Client: The target is a type II toxin-antitoxin system RelE/ParE family toxin from Photobacterium leiognathi: MSNTVFYTKTFNNTVDERINHLSQWNDKNSVIDKILTLIGKFEDNVTANPTMYAISPELLDIGHSGVRVFKHDGFKVLYKYDDVDNTIHALLLISDKQDLVKSLIEHCLIYR

The starting nanobody is: QVQLVESGGGLVQPGGRLRLSCAASGFKSKNYLVQWYRQSPGTERELVAAIILGVGITDYGDSVKGRFTISRDNAKTTVYLEMNSLKPEDTATYYCSAYKDGKYYWGRGTQVTVSS

Structure prediction before any mutation:
């Protein structure tokens, strides 16, 4: 049985936000292609080994257990792994410069 | 080799509906941009709808919002364009396009004709 990746609405919103931000200085289709290449690397790594990446101590400290962080090429993907049904849920795409806690609050993951 | 094959075009009366299909093969990943374009003789190609395949984010041209829906199958090998409330001005050749790794890929097109 292989691991399956699901993308939350919040994740898709953060992808769209990143595309719009980067498209201010770059061709939009090129930006989309680069972000999708990043997402593909995320998928390849987490489907092969869902627990390869550490659980975030920052998010655990504020009551969000089990959130892991994939880092690549100046970006982070926050995800959870459910080992009962072998599912991976991508929660946020953020840049390395974005605060994990602030990003979760802005997308209502902590308070909703 | 990457291939895109459109199907589902045809003749329909105003107010009718059609579903176009774009079967994609030859990509290593399901994470690429798929777009539907259309073109009438003597006009420039117009973006109709787009879907970021893997994640499912969609977008539409202003002239088709609320009437057309882009979607994909569960295997993410086929992209659909559901066209409702069709108008004569929707008459065009519809092209499926993919953008991946800095390259555009195009299908041969499928004709949609809306006339009374």
């Amino acid at each position: 049985m292989s691991n399956t990746v699901f993308y939350t609405k919040t994740f898709n919103n953060t992808v769209d936000e990143r595309i719009n931000h980067l498209s201010q200085w770059n061709d939009k289709n090129s930006v989309i292609d680069k972000i999708l290449t990043l997402i593909g690397k995320f998928e390849d790594n987490v489907t092969a080994n869902p627990t390869m990446y550490a659980i975030s101590p920052e998010l655990l400290d504020i009551g969000h257990s089990g959130v892991r962080v994939f880092k690549h090429d100046g970006f982070k993907v926050l995800y959870k792994y459910d080992d009962v049904d072998n599912t991976i849920h991508a929660l946020l795409l953020i840049s390395d410069k974005q605060d994990l806690v602030k990003s979760l609050i802005e997308h209502c993951l902590i308070y909703r | 080799q990457v291939q895109l094959v459109e199907s589902g075009g045809g003749l329909v009366q105003p107010g009718g509906r059609l579903r176009l299909s774009c079967a994609a093969s030859g990509f290593k990943s399901k994470n690429y941009l798929v777009q539907w374009y259309r073109q009438s003789p003597g006009t420039e190609r117009e973006l109709v709808a787009a879907i970021i395949l893997g994640v499912g984010i969609t977008d539409y041209g202003d002239s088709v919002k609320g009437r057309f829906t882009i979607s994909r199958d569960n295997a993410k090998t086929t992209v659909y364009l559901e066209m409702n409330s069709l108008k004569p001005e929707d008459t065009a050749t519809y092209y499926c396009s993919a953008y991946k790794d800095g390259k555009y890929y195009w299908g041969r097109g499928t004709q949609v004709t809306v006339s009374s």

Consultant: Every structure and binding effect here is inferred by computation rather than measured.

Client: Numbering sequentially along each chain, what does Gly102Met in the binder's CDR3 do?

Consultant: The predicted effect is neutral, so the starting design remains the current lead. Methionine keeps glycine's backbone hydrogen bond to target Asp33 and adds packing against target Ser30, with no evident benefit.

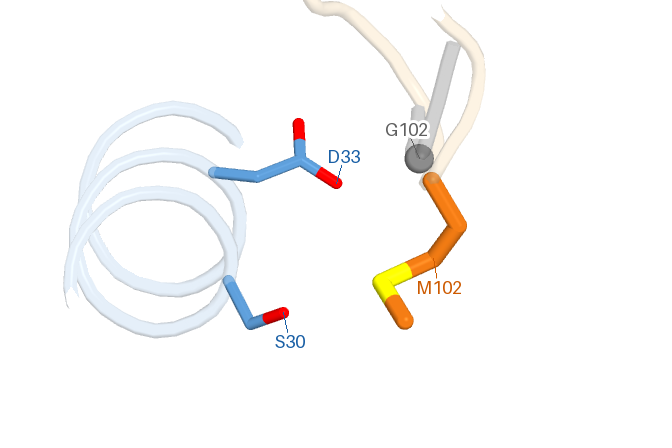
Gly102Met beside target Ser30 and Asp33, with old side chains gray, new ones orange and target residues blue. Dashes in these pictures mark polar contacts in a single prediction; the text counts only contacts that most of the models share.

Client: What about Tyr99Asp, also in CDR3?

Consultant: It is predicted to destabilize the complex. Tyrosine lies against target Asn29 and Asp33 and hydrogen-bonds to Ser30. The variant cannot be placed reliably, but losing the ring and bringing a negative charge near Asp33 are plausible costs.

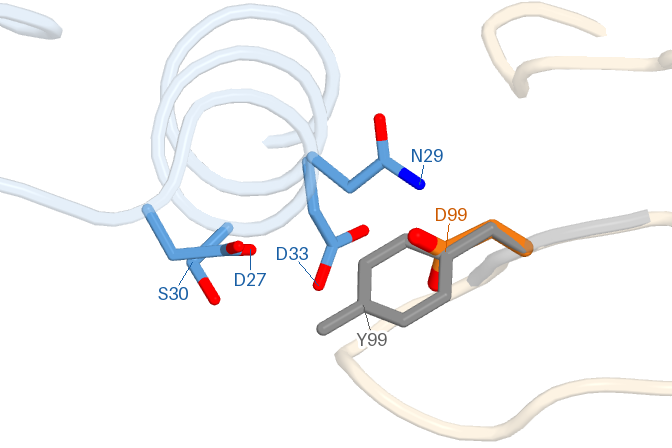
Tyr99Asp laid onto the earlier pose, near target Asn29, Ser30 and Asp33.

Client: And Leu33Arg + Val55Arg + Lys100Arg, one in each CDR?

Consultant: The predicted effect is negative, with no dependable binding geometry. In the current lead, binder Leu33 meets target Asn29 and Ile32, binder Val55 meets target Tyr7, and binder Lys100 hardly reaches the target. Charged arginines may suit the two packing sites poorly, though no edit can be singled out.

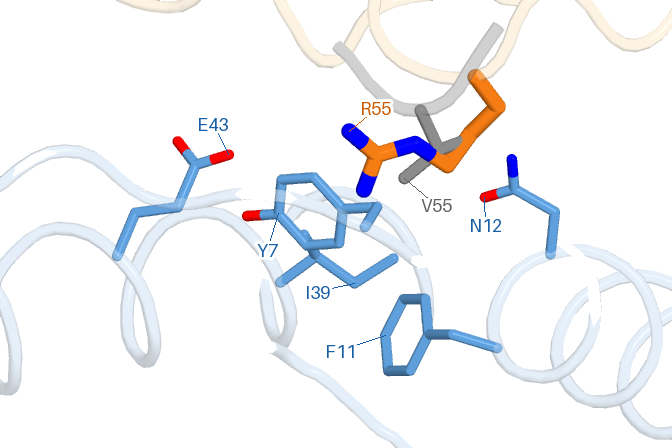
Val55Arg with target Tyr7, Phe11, Asn12 and Ile39.

Client: How does Leu33Ile + Ile57Val + Tyr104Phe fare?

Consultant: Together they are predicted to destabilize the complex, leaving the new contacts uncertain. They reshape binder residue 33, shorten the CDR2 side chain resting on target Asn12 and Val15, and remove the hydroxyl of a CDR3 tyrosine that hydrogen-bonds to target Asn29. Any of these conservative edits could matter.

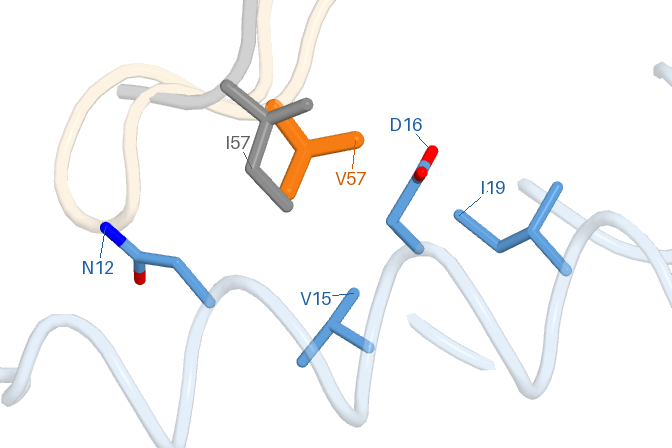
Ile57Val with target Asn12, Val15, Asp16 and Ile19.

Client: What happens with Tyr32Lys + Asp101Pro + Tyr104Arg?

Consultant: The predicted effect is negative, and no clear pose emerges. Binder Tyr32 only grazes target Leu36. Binder Asp101 sits near the like-charged target Asp33 but also bonds to it through its backbone. Proline removes that charge yet constrains the backbone, while arginine may disturb binder Tyr104's bond to target Asn29.

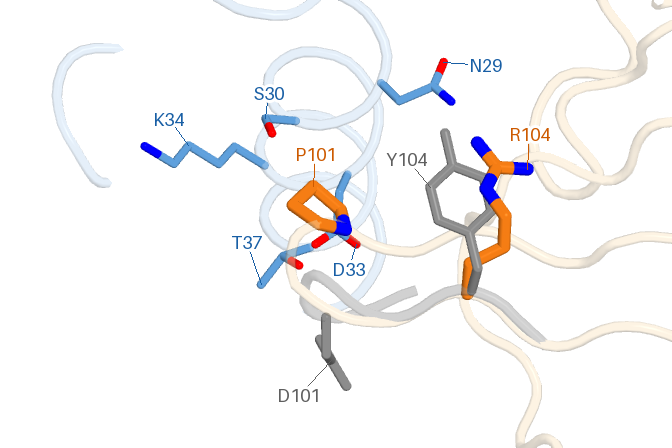
Asp101Pro + Tyr104Arg laid onto the earlier pose, near target Asn29, Ser30 and Asp33.

Client: And Leu33Ser + Gly102Thr?

Consultant: This pair is predicted to destabilize the complex, and its placement is unresolved. Small, polar serine probably cannot replace leucine against target Asn29 and Ile32. Branched threonine might also strain the backbone that bonds to target Asp33, although methionine is tolerated there.

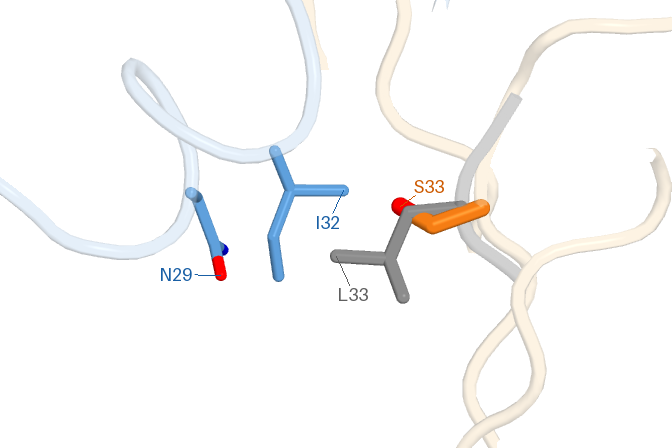
Leu33Ser laid onto the earlier pose, beside target Asn29 and Ile32.

Client: What of Tyr32Pro + Ile52Thr + Asp101Gly?

Consultant: Their predicted effect is negative, again without a trustworthy pose, so the starting design stays. Binder Ile52 in CDR2 rests on target Ile32 and Leu36, a nonpolar surface that threonine may suit less well. Proline and glycine could also alter the shapes of CDR1 and CDR3.

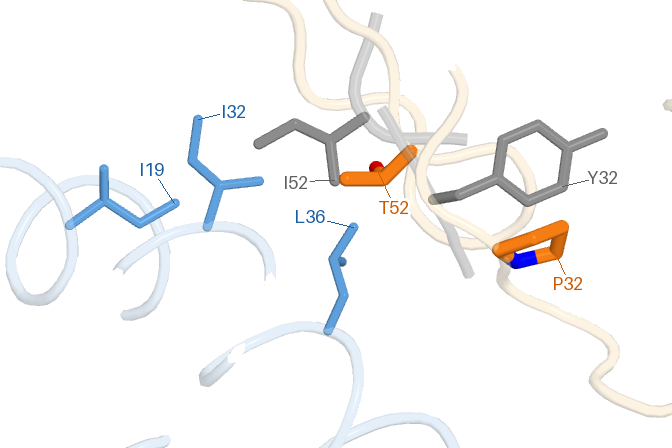
Ile52Thr + Tyr32Pro with target Ile19, Ile32 and Leu36.

Client: How about Val55Ile + Tyr99Phe + Gly102Met?

Consultant: This variant is predicted to stabilize the complex and becomes the current lead. Binder Ile55 keeps valine's contact with target Tyr7 and backbone bond to Asn12, and also reaches Val15 and Ile39 on two target helices. Binder Phe99 keeps the ring packing but loses the bond to target Ser30, while binder Met102 lies along target Asn29, Ser30 and Asp33.

Elsewhere, binder Lys100 gains target Leu36 and Thr37, while binder Asn31 loses its bond to target Glu43. Fuller nonpolar packing may explain the gain, but the credit belongs to the combination.

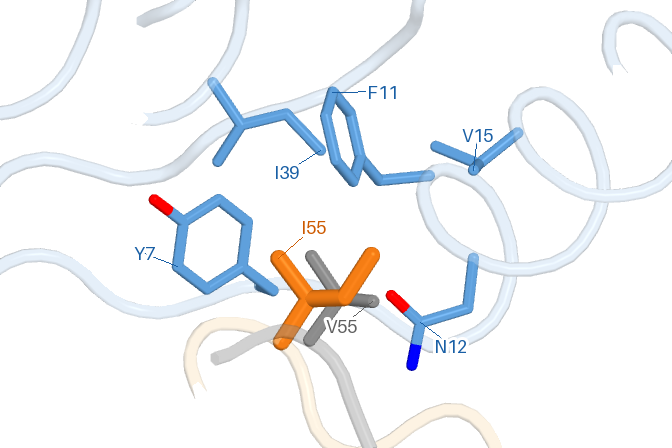
Val55Ile among target Tyr7, Phe11, Asn12, Val15 and Ile39.

Client: What does Ile55Met do from there?

Consultant: The predicted effect is positive, and the edit is kept. Methionine retains isoleucine's contacts and adds target Phe11, suggesting that its longer, flexible chain reaches further into this hydrophobic patch. Binder Leu33 and Gln35 also engage target Asn29, although binder Lys100 loses its new contacts.

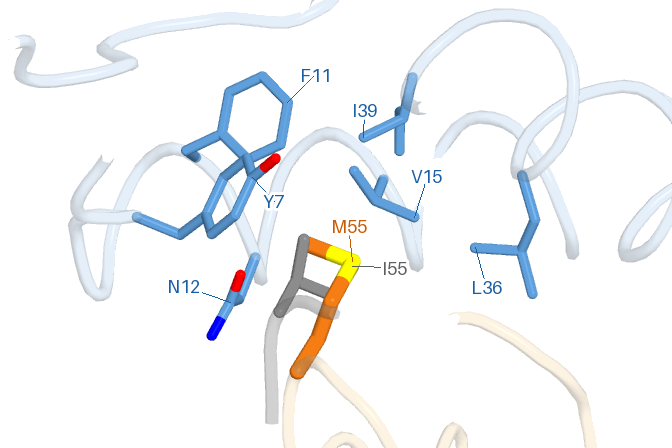
Ile55Met among target Tyr7, Phe11, Val15 and Ile39.

Client: And Asn31Ser in CDR1?

Consultant: It is predicted to destabilize the complex and is dropped. Asparagine brushes target Tyr7, Leu36, Ile39 and Glu43, whereas serine brushes only Leu36. Such faint contacts do not explain much.

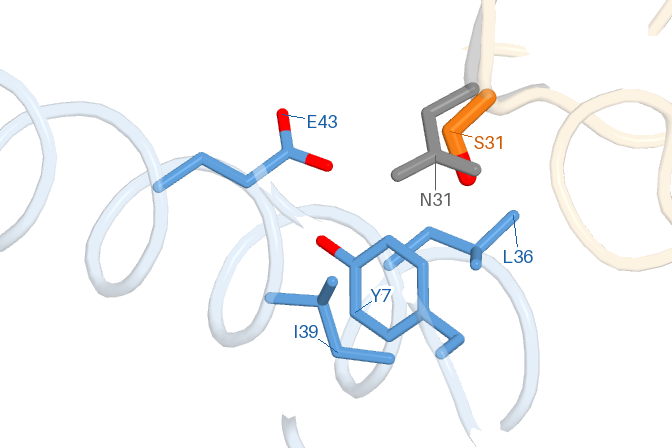
Asn31Ser near target Tyr7, Leu36, Ile39 and Glu43.

Client: What about Asn31Asp?

Consultant: The predicted effect is strongly negative, and the binder has no reliable placement. Aspartate is about the size of asparagine, so the likely problem is its negative charge near target Glu43 and the neighboring nonpolar residues.

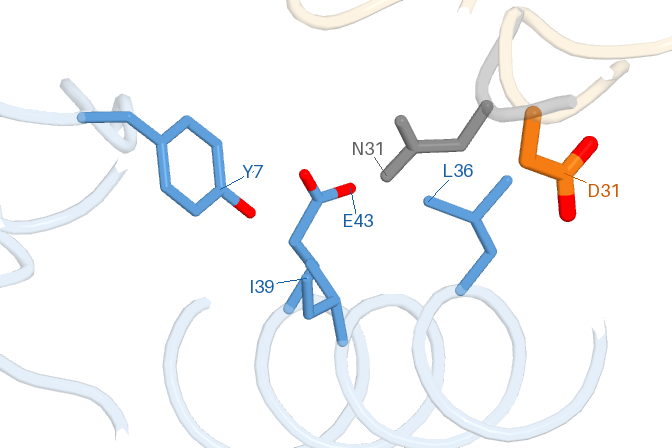
Asn31Asp near target Tyr7, Leu36, Ile39 and Glu43.

Client: How does Lys100Arg in CDR3 fare alone?

Consultant: It is predicted to stabilize the complex and joins the current lead. Lysine only skims target Asp33. Arginine forms a salt bridge with it, packs against target Leu36 and hydrogen-bonds to Thr37. Its broad guanidinium group can serve several partners, which apparently outweighs binder Met55 losing target Phe11.

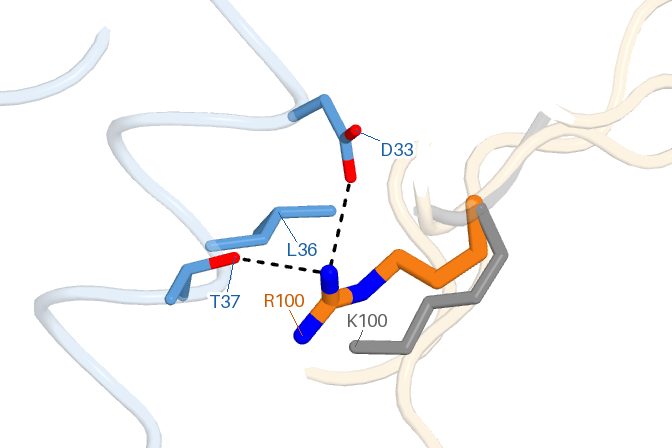
Lys100Arg with target Asp33, Leu36 and Thr37.

Client: And Ile57Leu in CDR2?

Consultant: The predicted effect is negative, so isoleucine stays. Leucine keeps target Asn12 and Val15 but loses Asp16. Binder Met55, Phe99 and Met102 gain packing, while binder Leu33, Gln35 and Ile52 lose contacts with target Asn29 or Ile32. The cost may lie in this wider exchange.

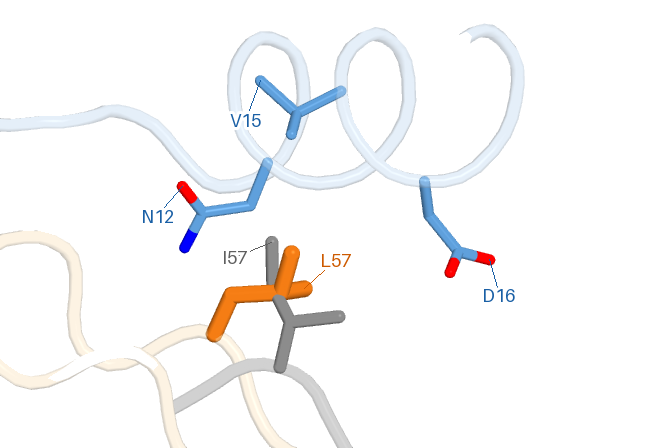
Ile57Leu with target Asn12, Val15 and Asp16.

Client: What happens with Gly54Ala + Met55Ile + Ile57Leu?

Consultant: These CDR2 edits are predicted to stabilize the complex, and all three are carried forward. Binder Met55 by now packs only against target Asn12 and Ile39. Isoleucine adds Tyr7, Phe11 and Val15 and restores the backbone bond to Asn12. Binder Leu57 here keeps target Asp16, and binder Ala54 lightly touches target Tyr7, Ile39 and Glu43, where glycine has no lasting contact.

Binder Asn31 also gains a hydrogen bond to the backbone of target Leu36. Since the single edits favor methionine at 55 and isoleucine at 57, the fit probably depends on the surrounding residues.

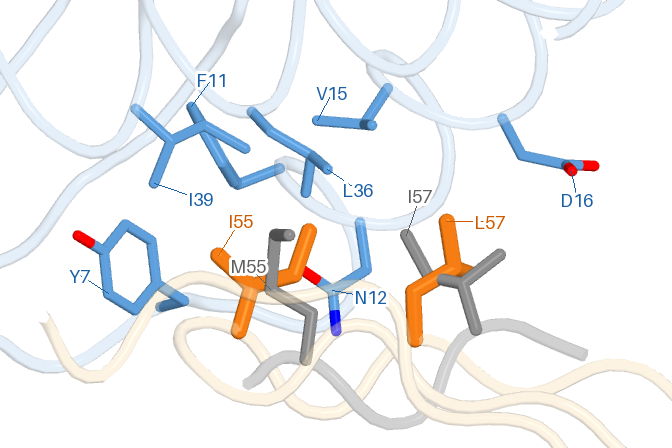
Met55Ile + Ile57Leu with target Tyr7, Phe11, Asn12, Val15, Asp16 and Ile39.

Client: What about Lys28Thr + Asn31Ser + Gly56Ala?

Consultant: Predicted stability is essentially unchanged, and the current lead stands. Binder Ser31 keeps the bond to the backbone of target Leu36 but gives up packing against Leu36 and Ile39. Before and after, binder residue 28 has no persistent contact, and residue 56 merely grazes target Asn12.

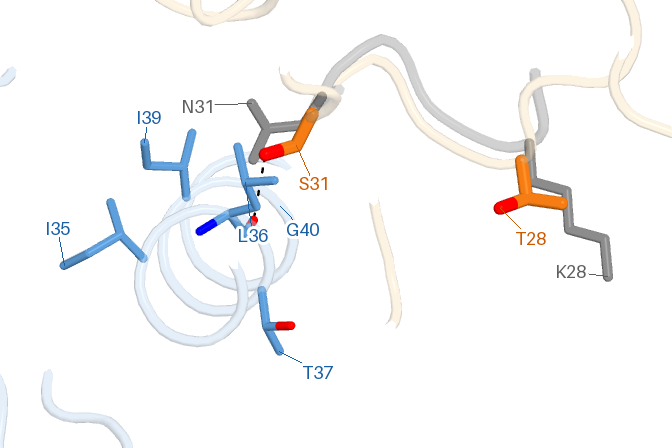
Asn31Ser + Lys28Thr with target Leu36, Thr37, Ile39 and Gly40.

Client: And Asn31Ser + Leu53Val?

Consultant: The predicted effect is positive, making this the current lead. Serine keeps the backbone bond to target Leu36 and contact with Ile39, losing the packing against Leu36. Neither leucine nor valine at binder position 53 steadily touches the target, so the contacts do not explain the gain. An indirect effect on CDR2 is possible.

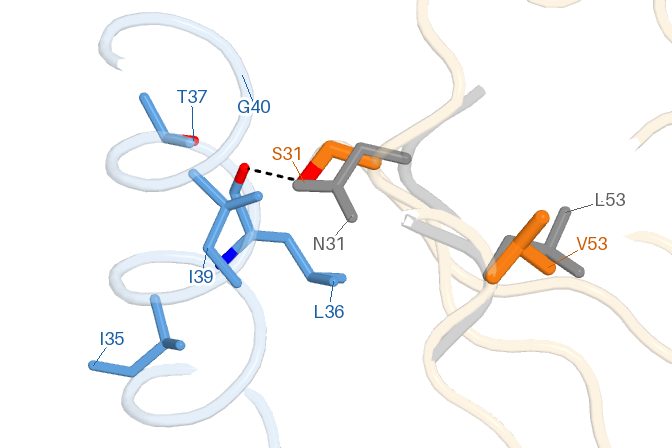
Asn31Ser + Leu53Val with target Leu36, Thr37, Ile39 and Gly40.

Client: How does Ser31Met + Leu57Thr + Phe99Ala fare?

Consultant: It is predicted to destabilize the complex greatly and is not kept. The binder shifts. Its Met31 trades serine's hydrogen bond for packing against target Tyr7, Phe11, Leu36 and Ile39, while its Ile55 loses Tyr7, Phe11 and the bond to Asn12, suggesting competition for one patch.

Binder Thr57 exchanges leucine's packing for a hydrogen bond to target Asp16, and binder Ala99 loses the ring's contacts with target Asn29, Ile32 and Asp33. A new salt bridge from binder Arg100 to target Glu43 evidently does not compensate.

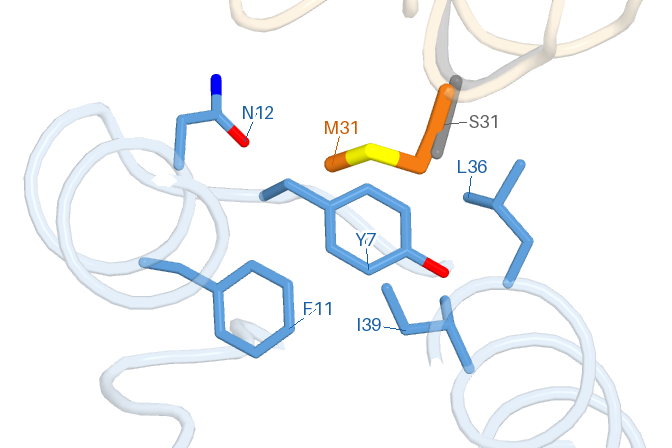
Ser31Met with target Tyr7, Phe11, Leu36 and Ile39, the old binder laid onto the new pose.

Client: Which design is best overall?

Consultant: The one carrying Asn31Ser + Leu53Val + Gly54Ala + Val55Ile + Ile57Leu + Tyr99Phe + Lys100Arg + Gly102Met. Relative to the start, the predicted effect is strongly positive, and the interface is modelled with confidence. Its sequence is: QVQLVESGGGLVQPGGRLRLSCAASGFKSKSYLVQWYRQSPGTERELVAAIIVAIGLTDYGDSVKGRFTISRDNAKTTVYLEMNSLKPEDTATYYCSAFRDMKYYWGRGTQVTVSS

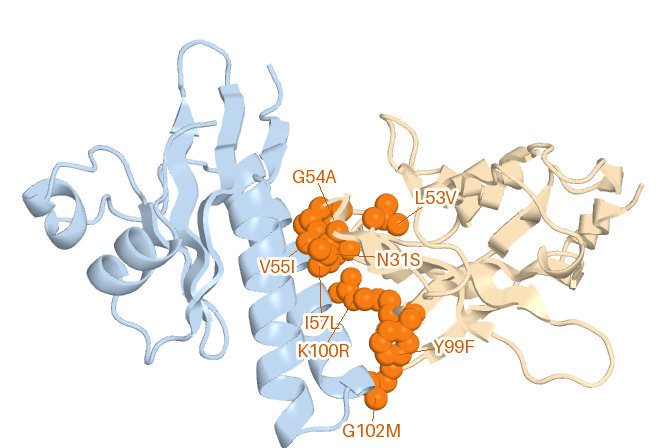
The whole complex, with the target pale blue, the binder pale orange and side chains that differ from the start as orange spheres.

Client: What does this target want from a binder?

Consultant: The predictions favor nonpolar packing across its two helices, supported by hydrogen bonds. In CDR2, binder position 55 suits isoleucine or methionine, depending on context, against target Tyr7, Phe11, Val15 and Ile39. Position 57 likewise suits leucine or isoleucine along target Asn12, Val15 and Asp16. Binder Leu33 and Ile52 cover target Ile32 and Leu36, and a small, neutral, polar residue at binder position 31 bonds to the Leu36 backbone.

In CDR3, they favor an aromatic ring at 99 and arginine at 100, although the best design shows only that arginine's packing against target Leu36. The backbones of binder residues 101 and 102 bond to target Asp33, and binder Tyr104 bonds to target Asn29.

The clearest thing to avoid is aspartate at binder position 31 or 99. Combined edits also argue, less directly, against shrinking the packing residues, making them polar or charged, or crowding position 55 with a long side chain at 31.